# Side-chain requirements for a nanobody against a PqqD family protein

This site asks a binder to solve two chemical problems together: satisfying the hydrogen-bonding groups of an exposed β-strand, and covering the aromatic and aliphatic side chains on neighbouring strands and helices. The target is an HPr-rel-A system PqqD family protein from Bacteroidota, and the binder is a nanobody. All structures and binding effects described here are computed, not measured.

Target sequence: MRIKPTIAINDNGFLFDPNTGESYTTNPVGREIVFHLKNGMQENEIKEEIRARYDVEEITLEKNMIDFFAMLKHYNLSEEKDK

Starting nanobody: QVQLVESGGGLVQAGGSLRLSCAASGFSGPPDFMAWFRRAPGKEREFVAAIEDSGGDTFYTDSVKGRFTISRDHAKNTVSLQMNSLRPEDTAVYYCAALRFDGDSILQRVDYYWGQGTRVTVSA

Predicted complex (target, then binder):
């Protein structure tokens, strides 16, 4: 899974879809997930990177990651990788 | 109470120029993102151009790139759209939109505040 290349993303975790005109925001954890997805990191790697930087329980982070990817699909912000 | 007031619309011949302006008031601070959308007769509203608050990134739909320029005056809390080389297909009601970022959720859609619109008619 990746964020669609057409989605504009800034360093503050703002996302903008020029095809729909809709805008989206993230909290600090969501911003890091977006950053790592943009750089091609896989879901498990993202989870480990966040746990290395934040004092968060693994189960809590797994729930947050599931919710985040579900929201990406719900808003049509994601696509499957070509490869 | 948030208000966005557009001005600058009118009738212009193809190849001509217009400058739209939008004054924002009632926000607790500067809007994080301001944009122009348009709705042509019988069509859905579409994105035209946007500018992020930091005097930073601008975004344009493909059909207006190189012809339209969005700009912002932080002192007057206004956004402008300079429209050059206008074409009949640019005929629409142009709406100003603004929002403030809210980062409490891990990911959420943010609603725009909308102006009333200003009509632009481009004749052949």
């Amino acid at each position: 899974m990746r964020i669609k290349p057409t989605i504009a993303i800034n360093d503050n975790g703002f996302l903008f879809d020029p095809n729909t005109g809709e805008s989206y925001t993230t909290n600090p954890v969501g911003r890091e997930i977006v950053f790592h997805l943009k750089n091609g990191m896989q879901e498990n790697e993202i989870k480990e990177e966040i746990r290395a930087r934040y004092d968060v329980e693994e189960i809590t982070l797994e729930k947050n990651m599931i919710d985040f990817f579900a929201m990406l699909k719900h808003y049509n912000l994601s696509e499957e990788k070509d490869k | 109470q948030v208000q966005l007031v557009e001005s600058g619309g009118g009738l212009v011949q193809a190849g001509g120029s217009l400058r739209l302006s939008c004054a924002a008031s009632g926000f607790s601070g500067p809007p994080d993102f301001m944009a122009w959308f348009r709705r042509a007769p019988g069509k859905e509203r579409e994105f035209v151009a946007a500018i992020e608050d930091s005097g930073g990134d601008t975004f344009y739909t493909d059909s207006v790139k190189g012809r339209f320029t969005i700009s912002r005056d932080h002192a007057k809390n206004t956004v402008s759209l300079q429209m050059n080389s206008l074409r009949p297909e640019d005929t629409a009601v142009y709406y100003c939109a603004a929002l403030r970022f809210d980062g409490d959720s891990i990911l959420q859609r943010v609603d725009y505040y909308w102006g009333q619109g200003t009509r632009v008619t481009v004749s052949a």

Residues are numbered sequentially along each chain, not by an antibody scheme. Each candidate is compared with its parent, the best design up to that point.

## 1. S105T

Ser105 in the binder's CDR3 shares a backbone-to-backbone hydrogen bond with target Asn27. Threonine here is predicted to diminish binding, and the parent is retained. The candidate cannot be placed reliably on the target. Branching at the β-carbon may disfavour the loop shape that this bond requires.

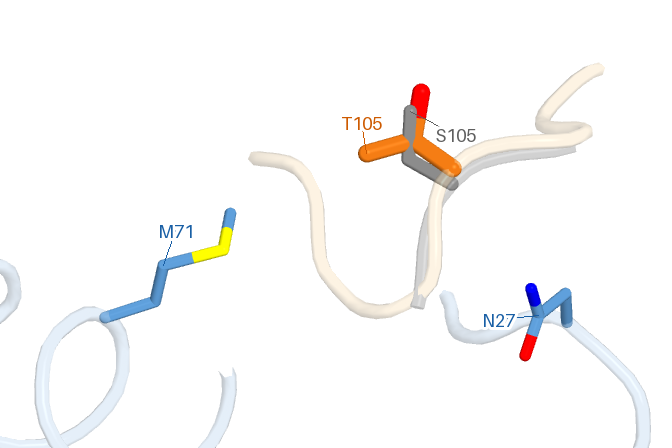
S105T near target Asn27 and Met71, with the old side chain gray, the new one orange and target residues blue. The close-ups each come from a single predicted structure, whose polar contacts are dashed; some don't hold up in repeat predictions, and the text doesn't count them.

## 2. F101N

CDR3 residue Phe101 rests against target Phe14 and Thr25. With asparagine, the modelled interaction gets weaker, so the change is dropped. Asn101 hydrogen-bonds to Thr25 but loses Phe14. Elsewhere, binder Glu52 and Phe59 gain contacts, while Phe33, Phe37 and Phe47 lose some. The new polar bonds apparently do not repay the lost aromatic packing.

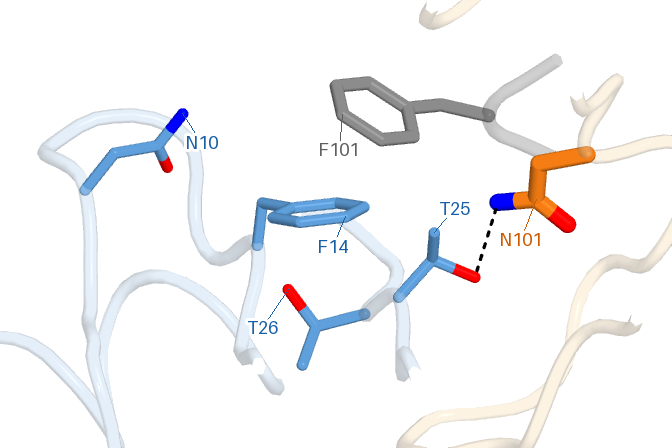
F101N with target Asn10, Phe14, Thr25 and Thr26.

## 3. R109M

Arg109 in CDR3 lies against target Glu22, Tyr24 and Tyr75, with a salt bridge to Glu22 and a backbone hydrogen bond to Tyr75. Methionine is predicted to be strongly deleterious and is rejected. No dependable complex emerges, but a long side chain without a polar tip seems insufficient here.

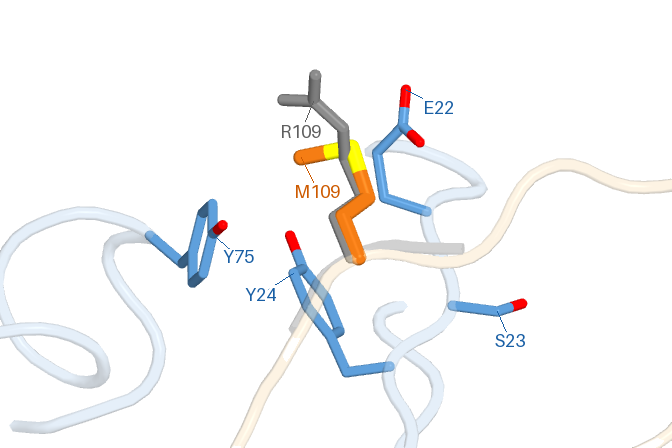
R109M beside target Glu22, Tyr24 and Tyr75.

## 4. E52T

In CDR2, Glu52 contacts and hydrogen-bonds to target Asn10. The change to threonine is predicted to diminish binding, leaving the parent in place. Thr52 only grazes Asn10, probably because it is too short to keep the bond. Binder Val110 also trades packing against target Tyr24 for Ser23.

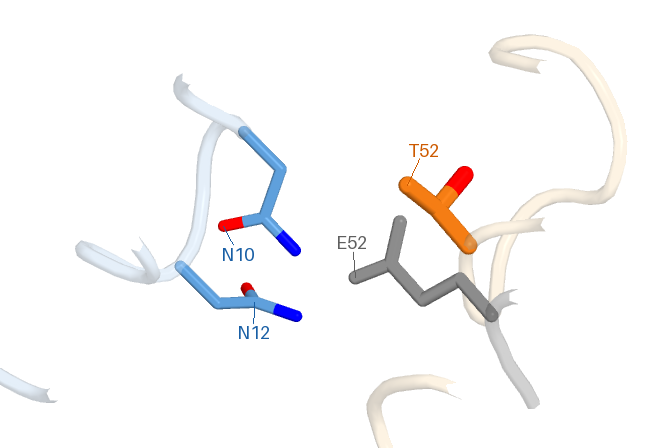
E52T next to target Asn10 and Asn12.

## 5. D104E + I106T

Both positions are in CDR3: Asp104 brushes target Asn27, while Ile106 nestles among target Asn27, Gly30, Asn64 and Phe68. The modelled interaction gets much weaker, and neither change is kept. The binding geometry becomes uncertain. Placing a smaller, polar threonine against the helices is a plausible cause, although the two changes are not separated.

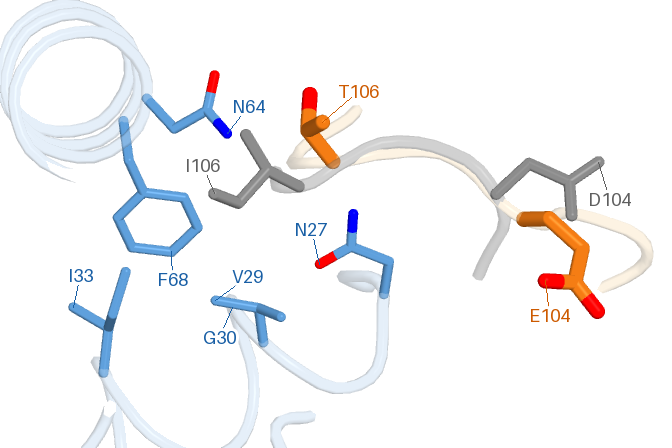
D104E + I106T with target residues including Asn27, Gly30, Asn64 and Phe68.

## 6. Y112F

Tyr112 in CDR3 hydrogen-bonds to target Ser23 and the backbone of target Gly21. Phenylalanine is predicted to diminish binding sharply, so tyrosine stays. The candidate has no well-defined placement. Since only the hydroxyl is removed, its hydrogen bonds probably help anchor this end of the loop.

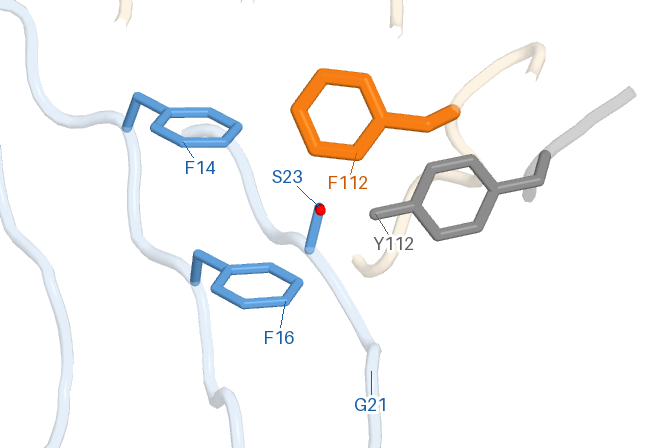
Y112F among target Phe14, Phe16, Gly21 and Ser23.

## 7. S105H

Histidine replaces binder Ser105, the backbone partner of target Asn27. This change is predicted to be deleterious and is discarded. There are no trustworthy contacts to explain the result, though both substitutions here suggest that the loop prefers a small residue.

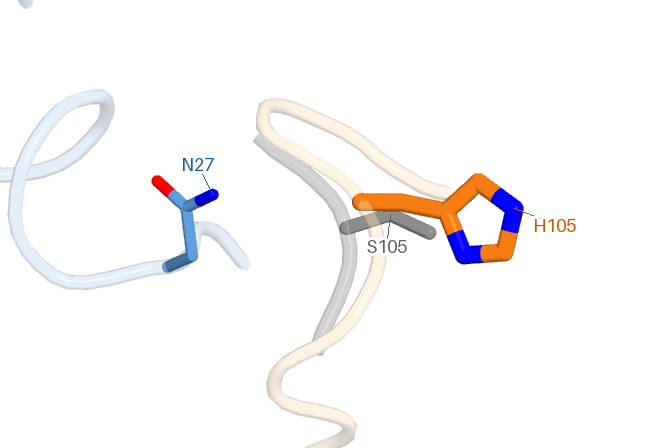
S105H alongside target Asn27.

## 8. E52H

Binder Glu52, hydrogen-bonded to target Asn10, becomes histidine. The modelled interaction gets weaker, and the parent stands. His52 leans against target Phe14 instead. As with threonine, losing the Asn10 bond is the likely cost.

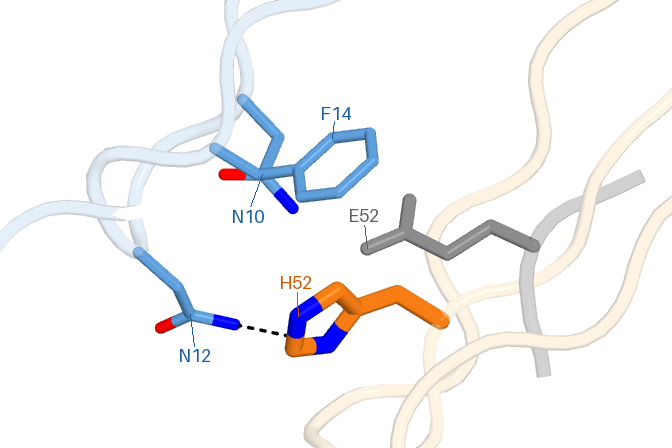
E52H with target Asn10, Asn12 and Phe14.

## 9. F101H

This candidate puts histidine in place of binder Phe101, which contacts target Phe14 and Thr25. It is predicted to diminish binding and is not carried forward. Its position on the target is unresolved. Together with the asparagine result, this points to a preference for a nonpolar ring.

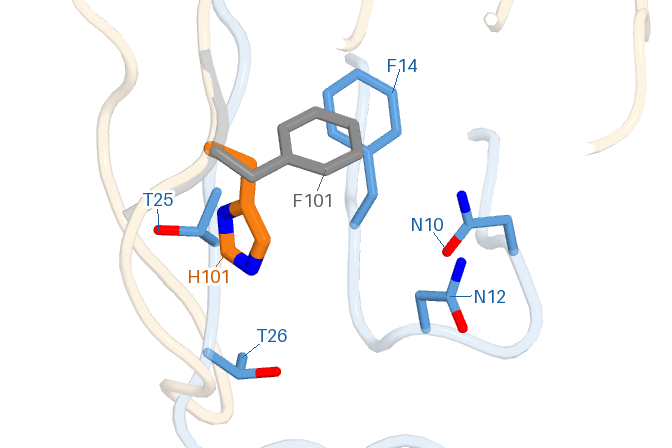
F101H laid onto the parent's pose, near target Phe14, Thr25 and Thr26.

## 10. L99Q

Leu99 in CDR3 makes only marginal contact with target Ser23. Glutamine is predicted to boost binding, and this candidate becomes the parent. Gln99 hydrogen-bonds to Ser23, so an amide appears to suit this polar neighbour better than a hydrocarbon does. Binder Ile106 also gains contact with target Val29 and Asp67. Binder Glu52 loses its packing against target Asn10, and binder Arg109 loses its salt bridge to target Glu22, suggesting that the bridge is dispensable.

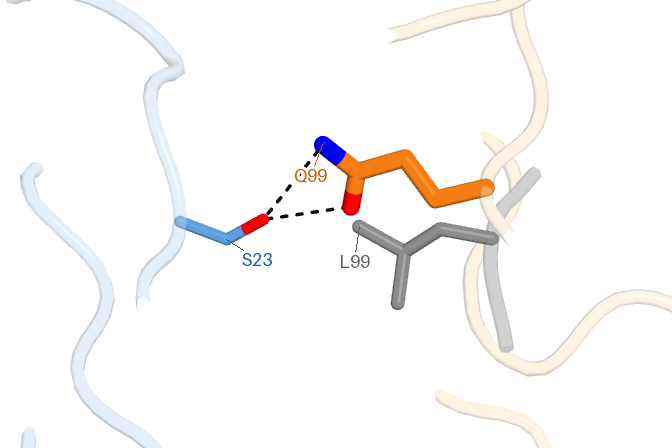
L99Q beside target Ser23.

## 11. G103Y

Gly103 in CDR3 has no persistent contact with the target. With tyrosine, the modelled interaction gets much stronger, and G103Y joins L99Q in the parent. The ring covers target Gly13, Thr25 and Thr26, probably burying surface that binder Gly103 leaves open. Nearby, binder Asp102 gains a backbone hydrogen bond to Thr25 and binder Val110 gains packing against target Ser23, while binder Asp104 loses a backbone bond to target Asn27.

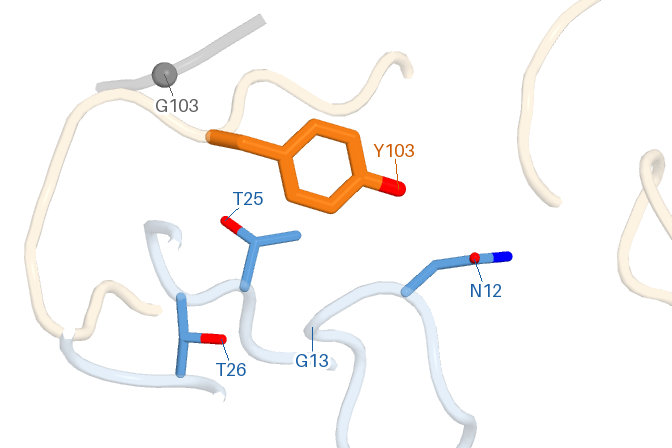
G103Y, with the old binder laid onto the new pose, near target Asn12, Gly13, Thr25 and Thr26.

## 12. F33W + V110T

Phe33 in CDR1 meets target Phe14 and Phe16. Val110 in CDR3 pairs backbones with target Ser23 and lies along Ser23, Tyr24 and Thr25. The combination is predicted to be strongly deleterious and is rejected.

Trp33 keeps both aromatic partners, whereas Thr110 retains only the backbone bond. Binder Glu52 and Tyr103 also lose contact with target Phe14 and Thr26, respectively. The missing valine packing may be responsible, but the bulkier tryptophan cannot be excluded.

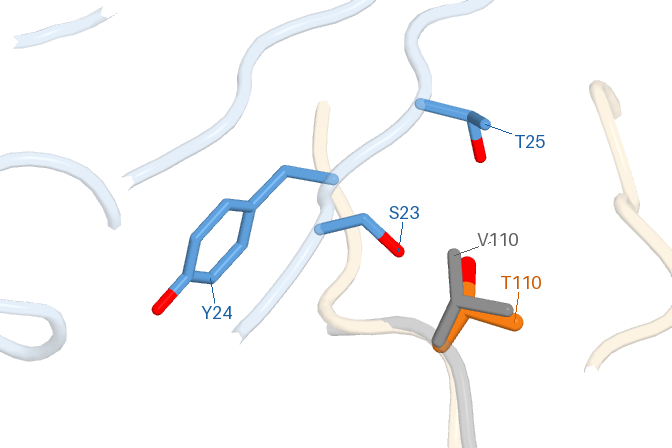
V110T with target Ser23, Tyr24 and Thr25.

## 13. R109H

In the current parent, Arg109 touches target Glu22, Tyr24 and Tyr75, with a backbone hydrogen bond to Tyr75. Histidine is predicted to be neutral, so arginine remains. His109 keeps those neighbours and hydrogen-bonds to Glu22 instead of Tyr75, which may be an even exchange. Binder Tyr103 additionally reaches target Asn12.

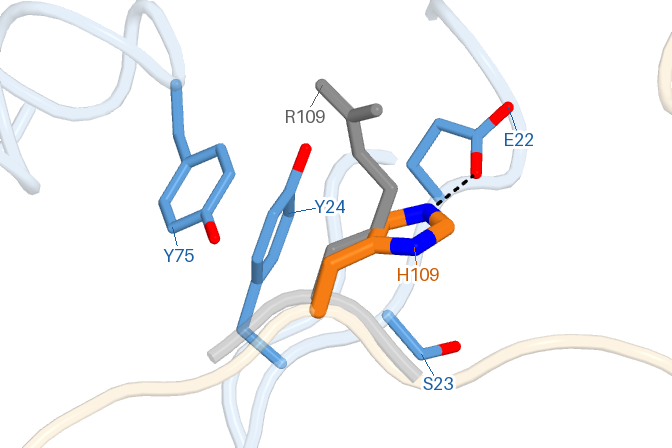
R109H near target Glu22, Tyr24 and Tyr75.

## 14. R109K

Lysine replaces the same binder arginine beside target Glu22, Tyr24 and Tyr75. The modelled interaction is essentially unchanged, and the parent is kept. Lys109 contacts only the tyrosines. Packing against these rings with a polar, nitrogen-bearing side chain may suffice, although the contrasting methionine result comes from an earlier parent.

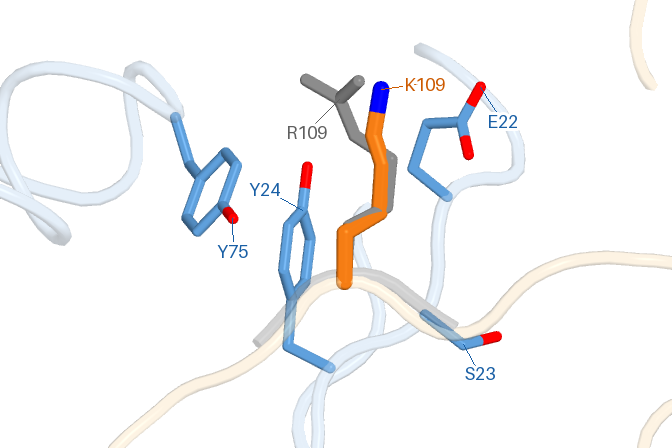
R109K with target Glu22, Tyr24 and Tyr75.

## 15. D104N + I106L

Binder Asp104 skims target Asn27, and binder Ile106 contacts target Asn27, Val29, Gly30, Asn64 and Phe68. Together the changes are predicted to be beneficial, and both are adopted.

Asn104 remains peripheral. Leu106 leaves Asn27 and Gly30 and reaches target Asp67 and Met71, while binder Tyr103 exchanges target Thr26 for Asn12. Leucine may fit the helical surface better, but removing the charge at position 104 could also contribute.

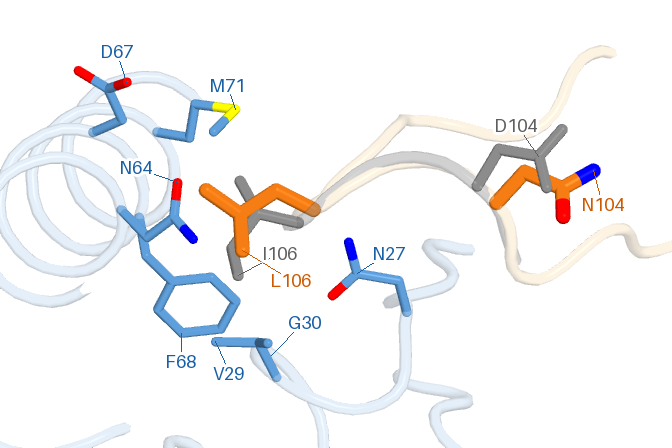
D104N + I106L among target Asn27, Val29, Asn64, Asp67, Phe68 and Met71.

## 16. F33Y + L107Q

Binder Phe33 adjoins target Phe14 and Phe16, while Leu107 in CDR3 sits among target Phe68, Met71, Leu72 and Tyr75. The pair is predicted to diminish binding greatly and is dropped. No reliable arrangement of the complex results. An amide probably suits the hydrophobic helical patch poorly, though the added hydroxyl at position 33 may share the cost.

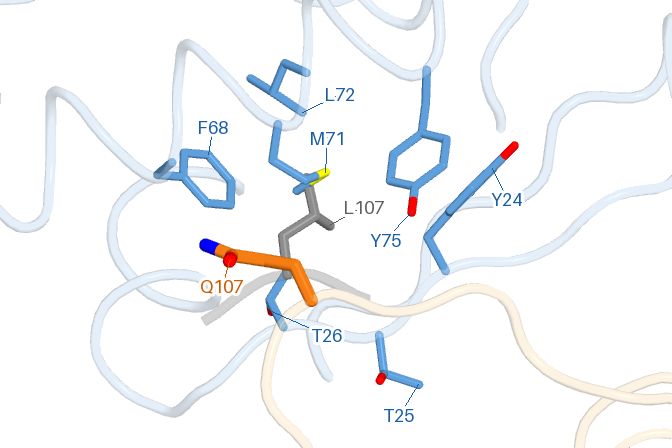
L107Q with target residues including Phe68, Met71, Leu72 and Tyr75.

## What the predictions favour

The best design carries L99Q + G103Y + D104N + I106L. Its interface is confidently predicted, and its modelled interaction is much stronger than that of the starting nanobody.

Final sequence: QVQLVESGGGLVQAGGSLRLSCAASGFSGPPDFMAWFRRAPGKEREFVAAIEDSGGDTFYTDSVKGRFTISRDHAKNTVSLQMNSLRPEDTAVYYCAAQRFDYNSLLQRVDYYWGQGTRVTVSA

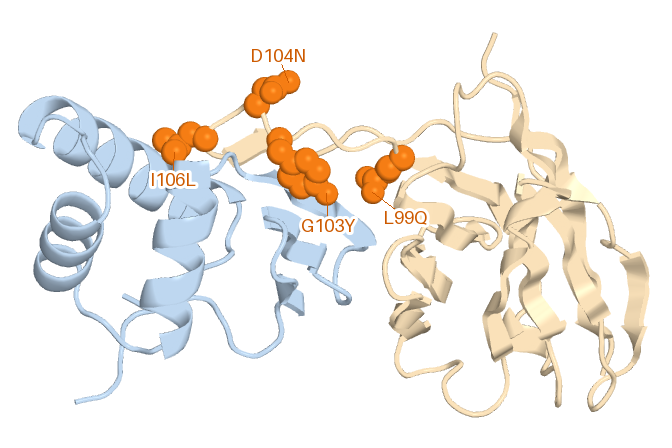
The final complex, with the target pale blue, the binder pale orange and side chains that differ from the start as orange spheres.

The predictions favour a CDR3 whose backbone pairs with the target's, joining binder Val110, Gln108 and Ser105 to target Ser23, Thr25 and Asn27. Around this pairing, binder Leu106 and Leu107 cover the helical patch at target Phe68 and Met71, and binder Phe33, Phe47, Phe59 and Phe101 gather around target Phe14 and Phe16. Tyrosine at binder position 103, over target Gly13, gives the largest predicted gain.

Polar binder residues are favoured where they have partners: Glu52 for target Asn10, Gln99 for target Ser23, and Tyr112 for the target Gly21 backbone. Position 109 accepts arginine, lysine or histidine. The predictions argue against methionine there, enlarging Ser105, making position 101 polar, giving up the Glu52 hydrogen bond or removing the Tyr112 hydroxyl. Polar replacements at binder positions 106, 107 and 110 also look unfavourable, although that evidence comes only from paired changes.